# Refining a Nanobody Against an Anti-Anti-Sigma Factor

The starting design was a 115-residue nanobody modelled against an anti-anti-sigma factor from Nonomuraea solani, or possibly one domain of that protein. All structures and binding effects described here were computed, and none was measured.

Target: MYGRHPPLTDVTLVPHPLGLKVTGEIDYANRHVLAGALDQALQTGKQDLRLDLSGLTFIDVAGMRVIVAGAGRLPQGRRLILAPVSPQARRLLTLTGWRHASGLHMP

Starting design: QVQLVESGGGLVQAGGSLRLSCAASGFTFNPLIIAWYRQAPGKEREWVAAIFVLIGDIKYADSVKGRFTISRDNAKNTVYLQMNSLKPEDTAVYYCYVSGRRSYWGQGTQVTVSA

Computed backbone of the complex, before any changes:
């Protein structure tokens, strides 16, 4: 309880293969940082983007919508690859039906 | 190797202003995201403002729009947060955050706004 960690939300660039790593929690307080990071990644190169969600401990529906909308905005021939996903993120994608959203790939 | 040092915090009356600084040092400082976060007592840390360096976009949390301005001085490797029209609700520890291939957090600077 005491000794809580500093802010858990972190978004970093992964260069090979190109992607982002997200750790911590995504909610109202920080989803704009995720959205901006995705916007920047869309402007980098022509390859598929990888989003590593293995360290994501929580994401709400609005946060997942940011990711799904980002995938839908990728140029033709590019995918947003969610690999790995946390169990919570996988459950949410299944419940919303977004597992198969345009531009999104879950290996 | 990259270090972030915040300064400029303190005690201020409601309606007042403070300017926070975040000095970055290190040989390979090439950020993609520059942000300020804050954490009030008993609350989770929340995003306040960000610069998305590659696209040149600046975003603010709704609670600070029109009152806070994030900026940077590339020659000094310094990021600023100008805080105007301060409210007691702005009382928090303010943290500088920089991200690229790695991420870095400053140690924080206390801002206290009295009624």
């Amino acid at each position: 309880m005491y000794g809580r960690h500093p802010p858990l939300t972190d978004v970093t660039l992964v260069p090979h293969p190109l992607g982002l790593k997200v750790t911590g929690e995504i909610d109202y307080a920080n989803r704009h940082v995720l959205a901006g990071a995705l916007d920047q990644a869309l402007q980098t190169g022509k390859q598929d983007l990888r989003l590593d969600l293995s360290g994501l401990t929580f994401i709400d529906v609005a946060g997942m919508r940011v990711i799904v909308a980002g995938a839908g905005r990728l140029p033709q021939g590019r995918r947003l690859i969610l690999a790995p996903v946390s169990p919570q993120a996988r459950r949410l994608l299944t419940l919303t039906g977004w597992r198969h959203a345009s531009g999104l790939h879950m290996p | 190797q990259v270090q972030l040092v915040e300064s400029g915090g303190g005690l201020v009356q409601a309606g007042g202003s403070l300017r926070l600084s975040c000095a970055a040092s290190g040989f390979t400082f090439n950020p993609l995201i520059i942000a300020w976060y804050r954490q009030a007592p008993g609350k989770e840390r929340e995003w306040v403002a960000a610069i998305f360096v590659l696209i040149g976009d600046i975003k603010y949390a709704d609670s600070v729009k029109g009152r806070f301005t994030i900026s940077r001085d590339n020659a000094k490797n310094t990021v600023y947060l100008q805080m105007n029209s301060l409210k007691p609700e702005d009382t928090a520890v303010y943290y500088c955050y920089v991200s690229g291939r790695r991420s870095y957090w400053g140690q924080g600077t206390q801002v206290t706004v009295s009624a």

Residues are numbered sequentially along each chain, without an antibody numbering scheme. The nanobody lay across a strand and a helix of the target. Its CDR3 loop ran along the strand, hydrogen bonding to Asp10 and the backbones of Val11 and Leu13, while CDR2 covered the helix from Val33 to Gln43. CDR1 reached both elements. From the binder's framework, Trp47 met target His32 and Val33, and Arg45 and Trp105 rested near the target's N terminus.

## Trial 1: S99N

Binder Ser99, in CDR3, formed a hydrogen bond with the backbone of target Val11. Relative to the starting design, S99N was predicted to strongly disfavor complex formation. The variant could not be placed reliably on the target. Asparagine can also form hydrogen bonds, but its longer side chain may not have fitted so close to the strand.

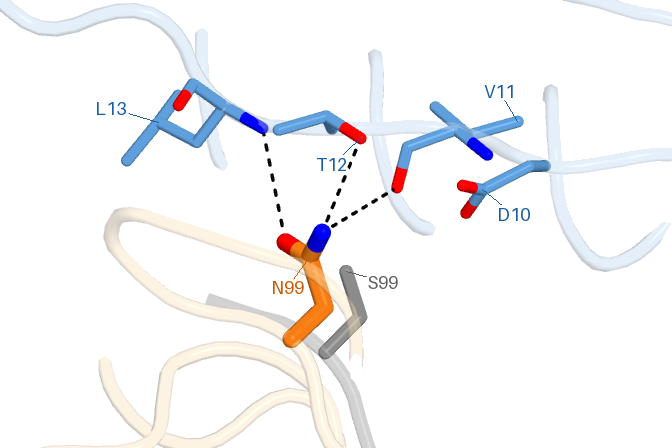
S99N beside target Asp10 to Leu13, with the old side chain gray, the new one orange and target residues blue. In every panel, a dashed line is a polar contact in that particular model; only those that persist from model to model count as bonds in the text.

## Trial 2: I33W and Y97I

In the binder, Ile33 of CDR1 lay against target Val11, and Tyr97 of CDR3 bonded to that residue's backbone. Once both were replaced, the modelled interaction was severely undermined, and no dependable pose emerged. A bulky tryptophan may have crowded Val11, although the two effects could not be separated.

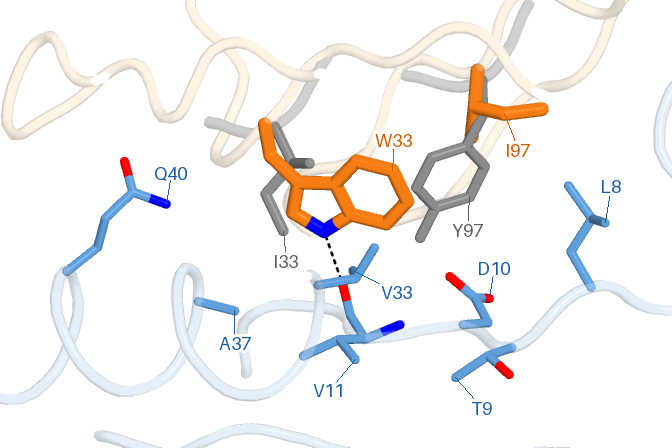
I33W and Y97I near target Asp10, Val11, Val33 and Ala37.

## Trial 3: F52L and L54R

In CDR2, Phe52 covered target Val33, Gly36 and Gln40, while Leu54 met Gln40 through packing and a backbone hydrogen bond. Judged against the starting design, the pair conferred greatly diminished predicted binding. The complex became uncertain, perhaps through loss of the flat ring, the introduction of a charge, or both.

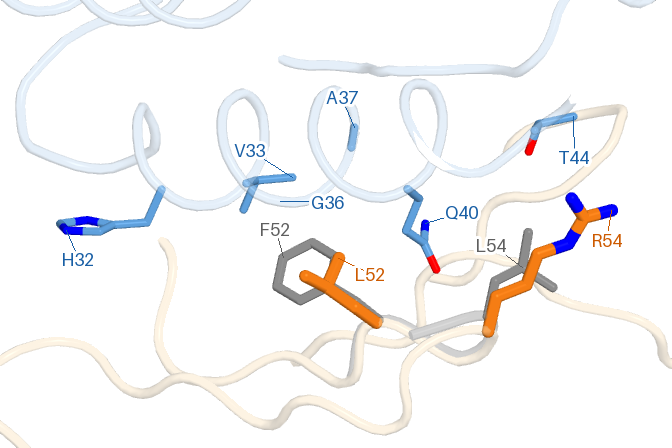
F52L and L54R, laid onto the earlier pose, near target Val33, Gly36 and Gln40.

## Trial 4: V53P and R101T

Binder Val53 made a backbone hydrogen bond to target Gln40, and binder Arg101 leaned on target Pro15. This variant showed a gain in predicted affinity, and both replacements were carried forward.

Pro53 only grazed Gln40, and Thr101 brushed Thr12, Leu13 and Pro15. Elsewhere, binder Leu32 gained contact with target Thr12, while binder Arg45 and Trp105 moved from the Pro6 and Pro7 stretch onto target Leu8. Proline may have stiffened CDR2, or the shorter threonine may have let the nanobody settle differently.

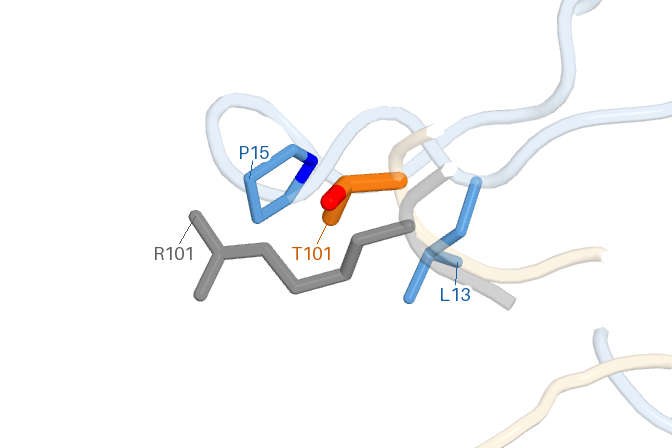
R101T beside target Leu13 and Pro15.

## Trial 5: G100S and R102K

Binder Gly100 paired backbone to backbone with target Leu13, and binder Arg102 skimmed target Thr12. Relative to the best design so far, the replacements seemed to leave modelled complex formation essentially unaffected, and they were not kept. Serine preserved the backbone bond, and lysine kept both the positive charge and the faint contact.

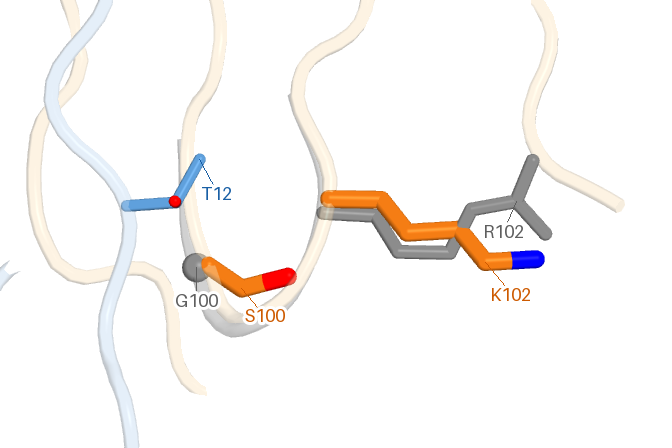
G100S and R102K near target Thr12.

## Trial 6: Y97E and T101V

Binder Tyr97 now formed hydrogen bonds with target Asp10 and the Val11 backbone, while Thr101 lay lightly against the strand and Pro15. With both replaced, the predicted interaction was badly weakened and the pose was unresolved. Repulsion between the new glutamate and Asp10 was plausible, but the valine may also have contributed.

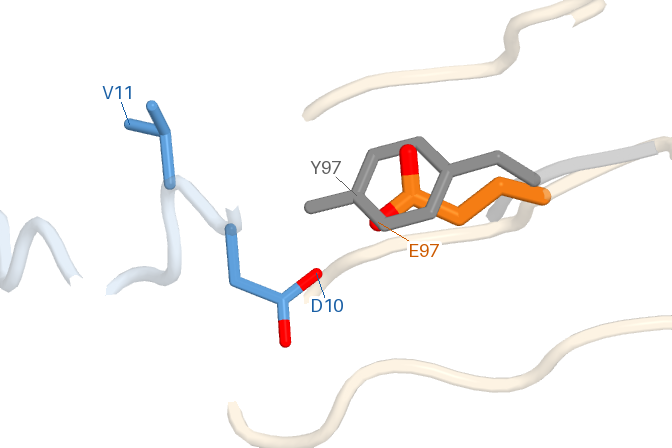
Y97E beside target Asp10 and Val11.

## Trial 7: F52Y and P53L

Binder Phe52 rested on target Gly36 and Ala37, and Pro53 just reached Gln40. Judged against the best design so far, these replacements sharply reduced predicted binding. No trustworthy arrangement was found. The helix may have offered no room for tyrosine's hydroxyl, or leucine may have loosened the loop.

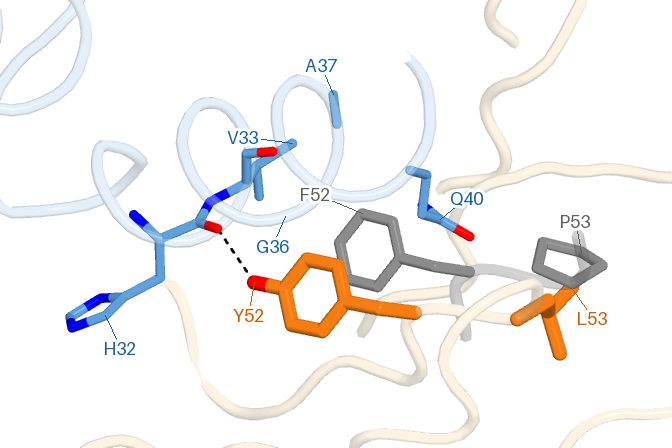
F52Y and P53L near target Gly36, Ala37 and Gln40.

## Trial 8: L54S and S103H

Binder Leu54 lay against target Gln40 with a backbone hydrogen bond, and Ser103 of CDR3 bonded to target Asp10. The variant showed a large loss in computed affinity, with no reliable placement. Serine offered less packing surface and histidine needed more room, so either could have been responsible.

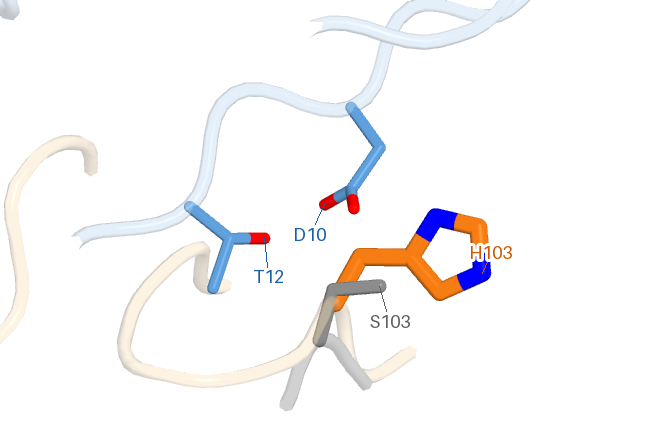
S103H beside target Asp10 and Thr12.

## Trial 9: F52V and T101V

Binder Phe52 covered target Gly36 and Ala37, whereas Thr101 made only glancing contacts around Leu13. Relative to the best design so far, the pair appeared to strongly disfavor the modelled complex, whose geometry became unclear. Valine at 52 was probably too short to cover the helix. However, T101V had also been present in trial 6 and remained a suspect.

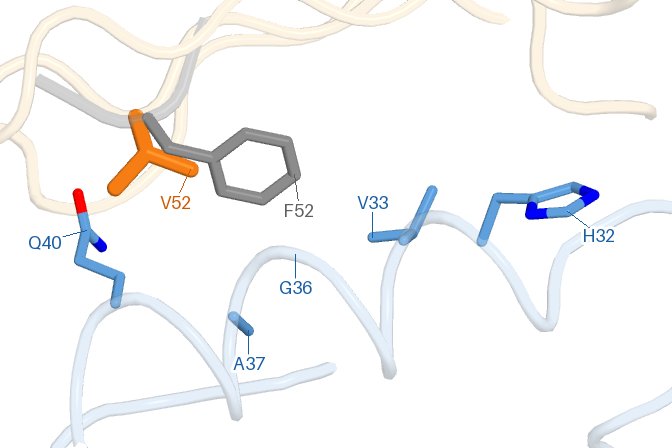
F52V, laid onto the earlier pose, near target Val33, Gly36 and Ala37.

## Trial 10: I58T and G100S

Binder Ile58, in CDR2, had no persistent target contact, and Gly100 held its backbone bond to target Leu13. Once both replacements were made, the predicted interaction was strengthened, and this became the best design so far.

Thr58 stayed out of contact, and Ser100 kept the bond. Binder Lys59 came to rest on target His32, and binder Glu44 no longer sat near the like charge of target Asp27. These indirect changes may explain the gain. G100S had brought no benefit alongside R102K, which hinted at a role for Thr58 without isolating it.

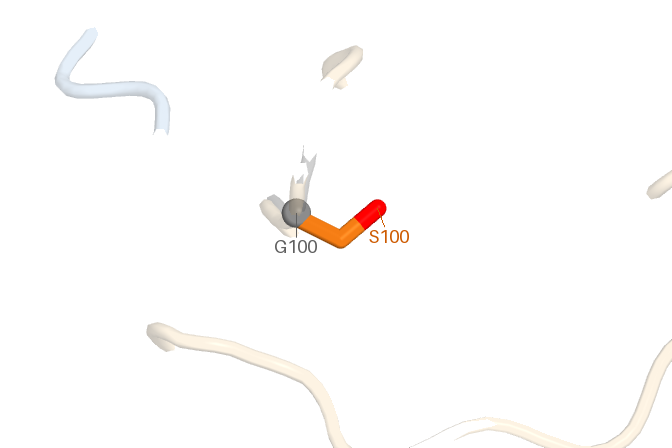
G100S, with no target residue close enough to be drawn.

## Trial 11: I33P and T101W

Binder Ile33 bridged target Val11 and Ala37, and Thr101 sat loosely by Thr12, Leu13 and Pro15. Judged against the best design so far, the replacements conferred much poorer predicted binding and left the pose undetermined. Proline may have distorted CDR1, or tryptophan may have obstructed the approach of CDR3.

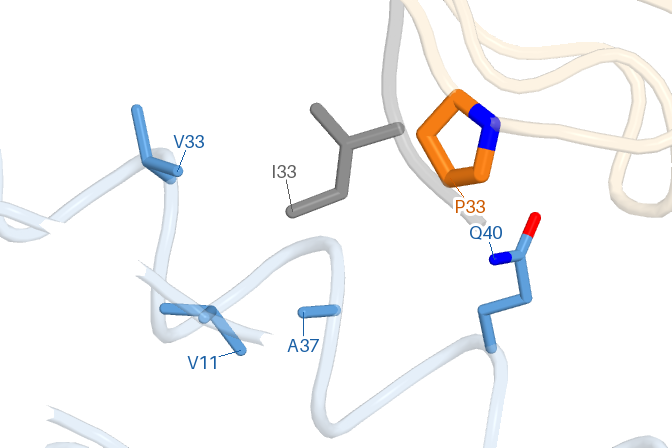
I33P, laid onto the earlier pose, near target Val11, Val33 and Ala37.

## Trial 12: Y97V

Binder Tyr97 made hydrogen bonds to target Asp10 and the Val11 backbone. Variant Y97V showed no appreciable change in predicted affinity and was not adopted. Val97 made no lasting contact, and binder Ile33, Ile55 and Lys59 lost their packing against target Ala37, Asp39 and His32, respectively. The tyrosine's bonds were apparently dispensable, which cast more suspicion on I33W in trial 2.

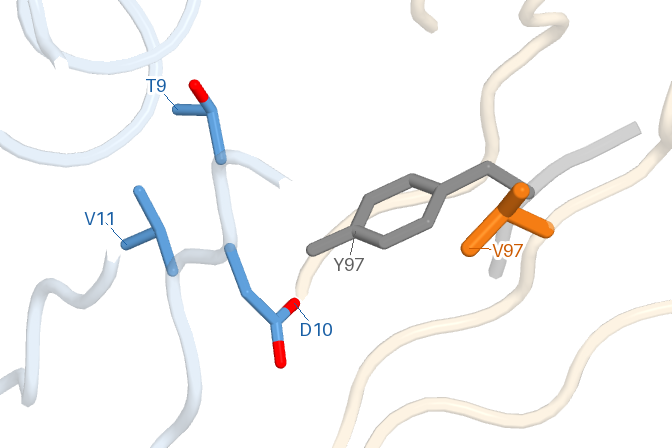
Y97V near target Thr9, Asp10 and Val11.

## Trial 13: F52H and R102L

Binder Phe52 spanned target Val33, Gly36 and Ala37, while Arg102 had marginal contact with target Thr12. Relative to the best design so far, this pair was predicted to disfavor complex formation heavily. No convincing pose was obtained. A polar ring probably suited the nonpolar patch poorly, though removing the charge at 102 could also have mattered.

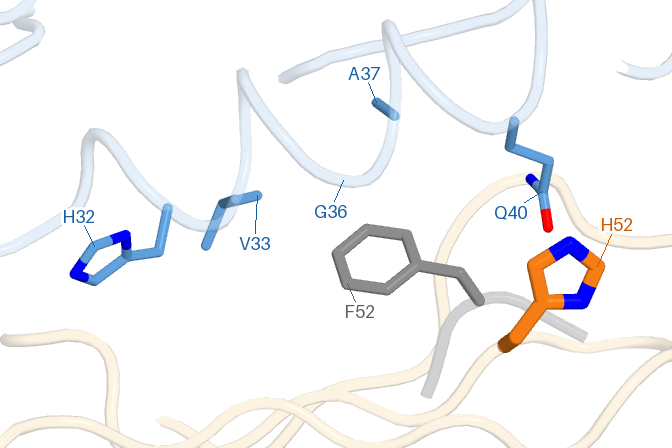
F52H, laid onto the earlier pose, near target Val33, Gly36 and Ala37.

## Trial 14: L32V and I55Q

Binder Leu32 nestled among target Val11, Thr12, Leu13 and Leu20, and binder Ile55 lay along target Asp39, Gln40 and Gln43. Each also made a backbone hydrogen bond to Gln40. After their replacement, the modelled interaction was greatly undermined and the placement was doubtful. Shortening one hydrophobic side chain and making the other polar may have weakened packing on both strand and helix.

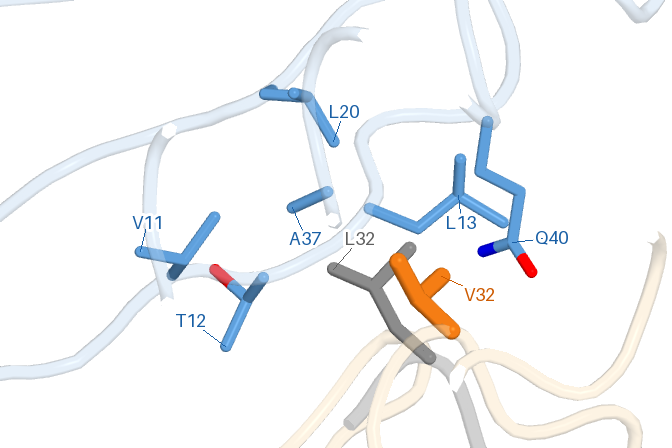
L32V among target Val11, Thr12, Leu13 and Leu20.

## Trial 15: Y97F

This replacement removed the hydroxyl of binder Tyr97, the residue bonded to target Asp10 and Val11. Judged against the best design so far, it conferred no real change in predicted binding and was set aside. Phe97 merely brushed Asp10, and binder Ile33 lost contact with Val11. As with valine, the tyrosine's hydrogen bonds seemed to contribute little.

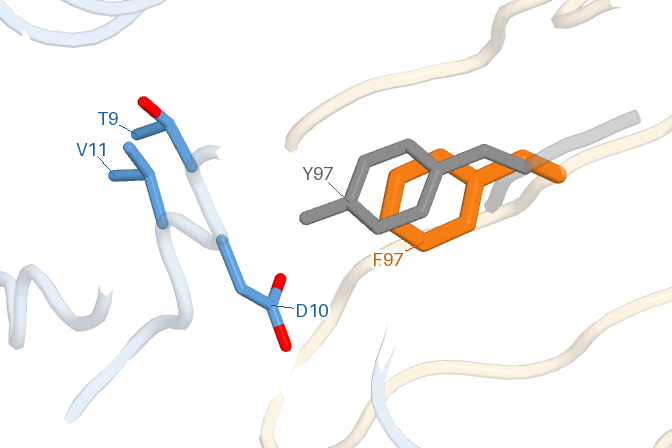
Y97F near target Thr9, Asp10 and Val11.

## Trial 16: I34M

Binder Ile34, in CDR1, made no consistent contact with the target. Variant I34M showed a gain in computed affinity and was carried forward. Met34 also stayed clear of the target, and binder Ile55 lost its packing against Asp39. The contacts did not explain the gain, which might have reflected altered packing within the nanobody.

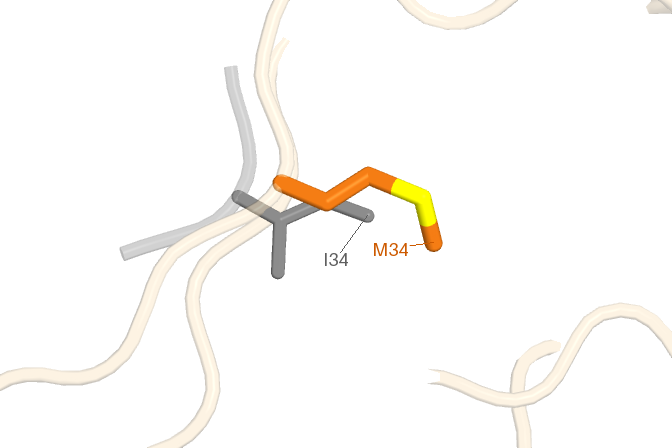
I34M, with no target residue near enough to be drawn.

## Trial 17: P53K and L54N

Binder Pro53 lightly touched target Gln40, which Leu54 engaged through packing and a backbone hydrogen bond. Relative to the best design so far, the replacements seemed to markedly disfavor the predicted complex.

Lys53 gained a backbone bond to Gln40, while Asn54 kept the packing but lost the bond. Binder Leu32 gained packing on Gln40, but Ile55 lost its packing against Gln40 and Gln43, and Glu44 left target Pro6. The new bond apparently could not offset a poorer fit of CDR2 on the helix.

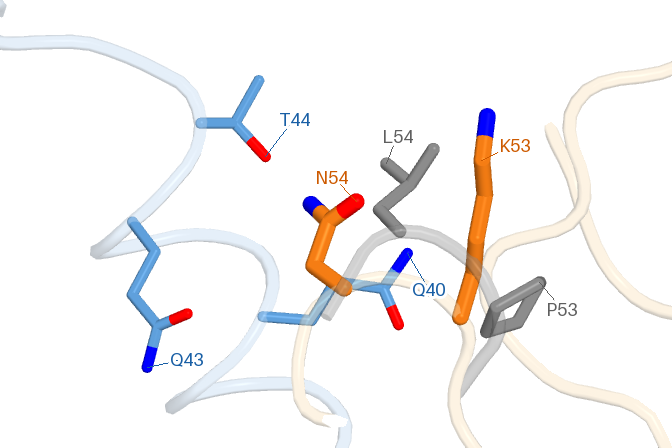
P53K and L54N near target Gln40, Gln43 and Thr44.

## Trial 18: S103L

Binder Ser103 formed a hydrogen bond with target Asp10. Once S103L was made, the computed interaction was much weaker. Leu103 pressed against Asp10 and Thr12 without that bond. Although new contacts arose with target Leu8, Ala37 and Asp39, binder Leu32 lost Leu13, Ile33 lost Val11 and Glu44 lost Pro6. The larger side chain probably pushed the nanobody out of position, as histidine may have done in trial 8.

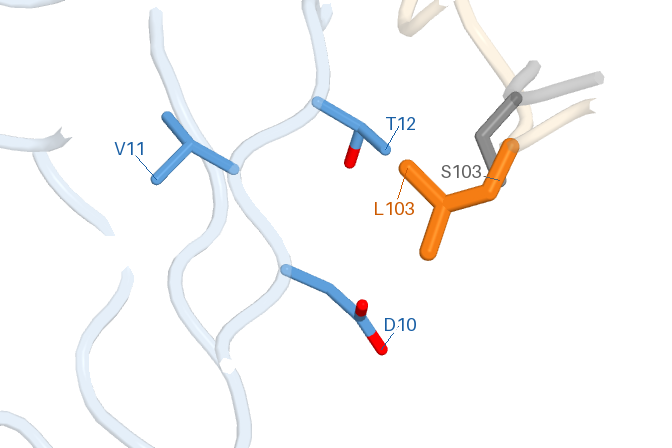
S103L beside target Asp10, Val11 and Thr12.

## Trial 19: F52M

Binder Phe52 lay across target Val33, Gly36, Ala37 and Gln40. Judged against the best design so far, F52M conferred far weaker predicted binding. Met52 retained only Gly36. CDR1 gained contacts with target Pro15 and Gln40, but its Leu32 and Ile33 lost Leu13 and Val11. This single replacement suggested that hydrophobicity alone was insufficient, and that the flat phenyl ring helped seat the whole interface.

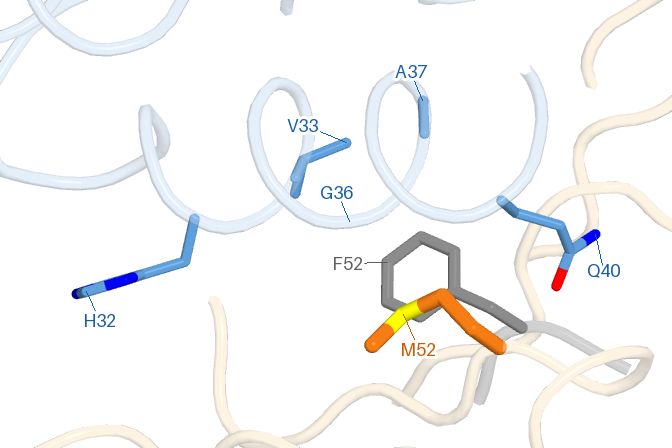
F52M near target Val33, Gly36, Ala37 and Gln40.

## The final design

The best design overall came from trial 16 and carried I34M, V53P, I58T, G100S and R101T. Its interface was modelled with confidence, and its predicted binding far exceeded that of the starting design.

Final design: QVQLVESGGGLVQAGGSLRLSCAASGFTFNPLIMAWYRQAPGKEREWVAAIFPLIGDTKYADSVKGRFTISRDNAKNTVYLQMNSLKPEDTAVYYCYVSSTRSYWGQGTQVTVSA

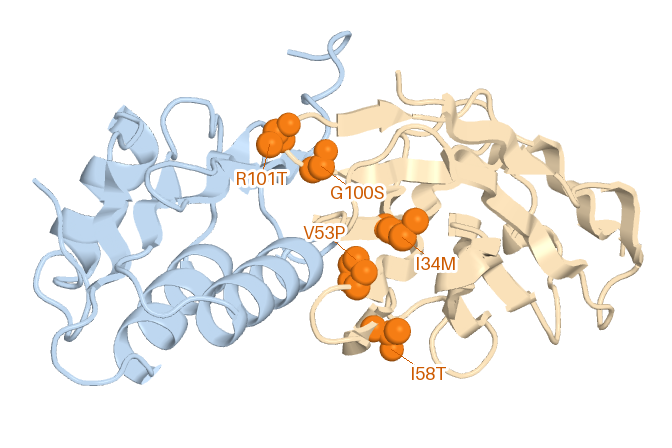
The final complex, with the target pale blue, the binder pale orange and side chains that differ from the start as orange spheres.

## What the predictions favor

On the target helix, the predictions favor phenylalanine at binder position 52, covering Val33, Gly36 and Ala37. Every variant lacking it fared far worse, although only methionine was tested alone. They also favor hydrophobic side chains at 32, 33, 54 and 55, on evidence from paired replacements. Leu32 and Ile33 cover the target's Val11 and Leu13 patch, while Leu54 and Ile55 pack around Gln40 and bond to it through their backbones.

Along the target strand, they favor small hydroxyl side chains: Ser99 for the Val11 backbone and Ser103 for Asp10, with position 100 pairing its backbone with Leu13. Position 97 tolerated valine and phenylalanine, though an acid beside Asp10 remains suspect. Pro53, Thr101, Thr58 and Met34 accompanied the gains despite modest or absent contact, and only Met34 was tested alone.

The changes to avoid are added bulk at 99 or 103, loss of the phenyl ring at 52 and, less certainly, polar replacements at 54 and 55.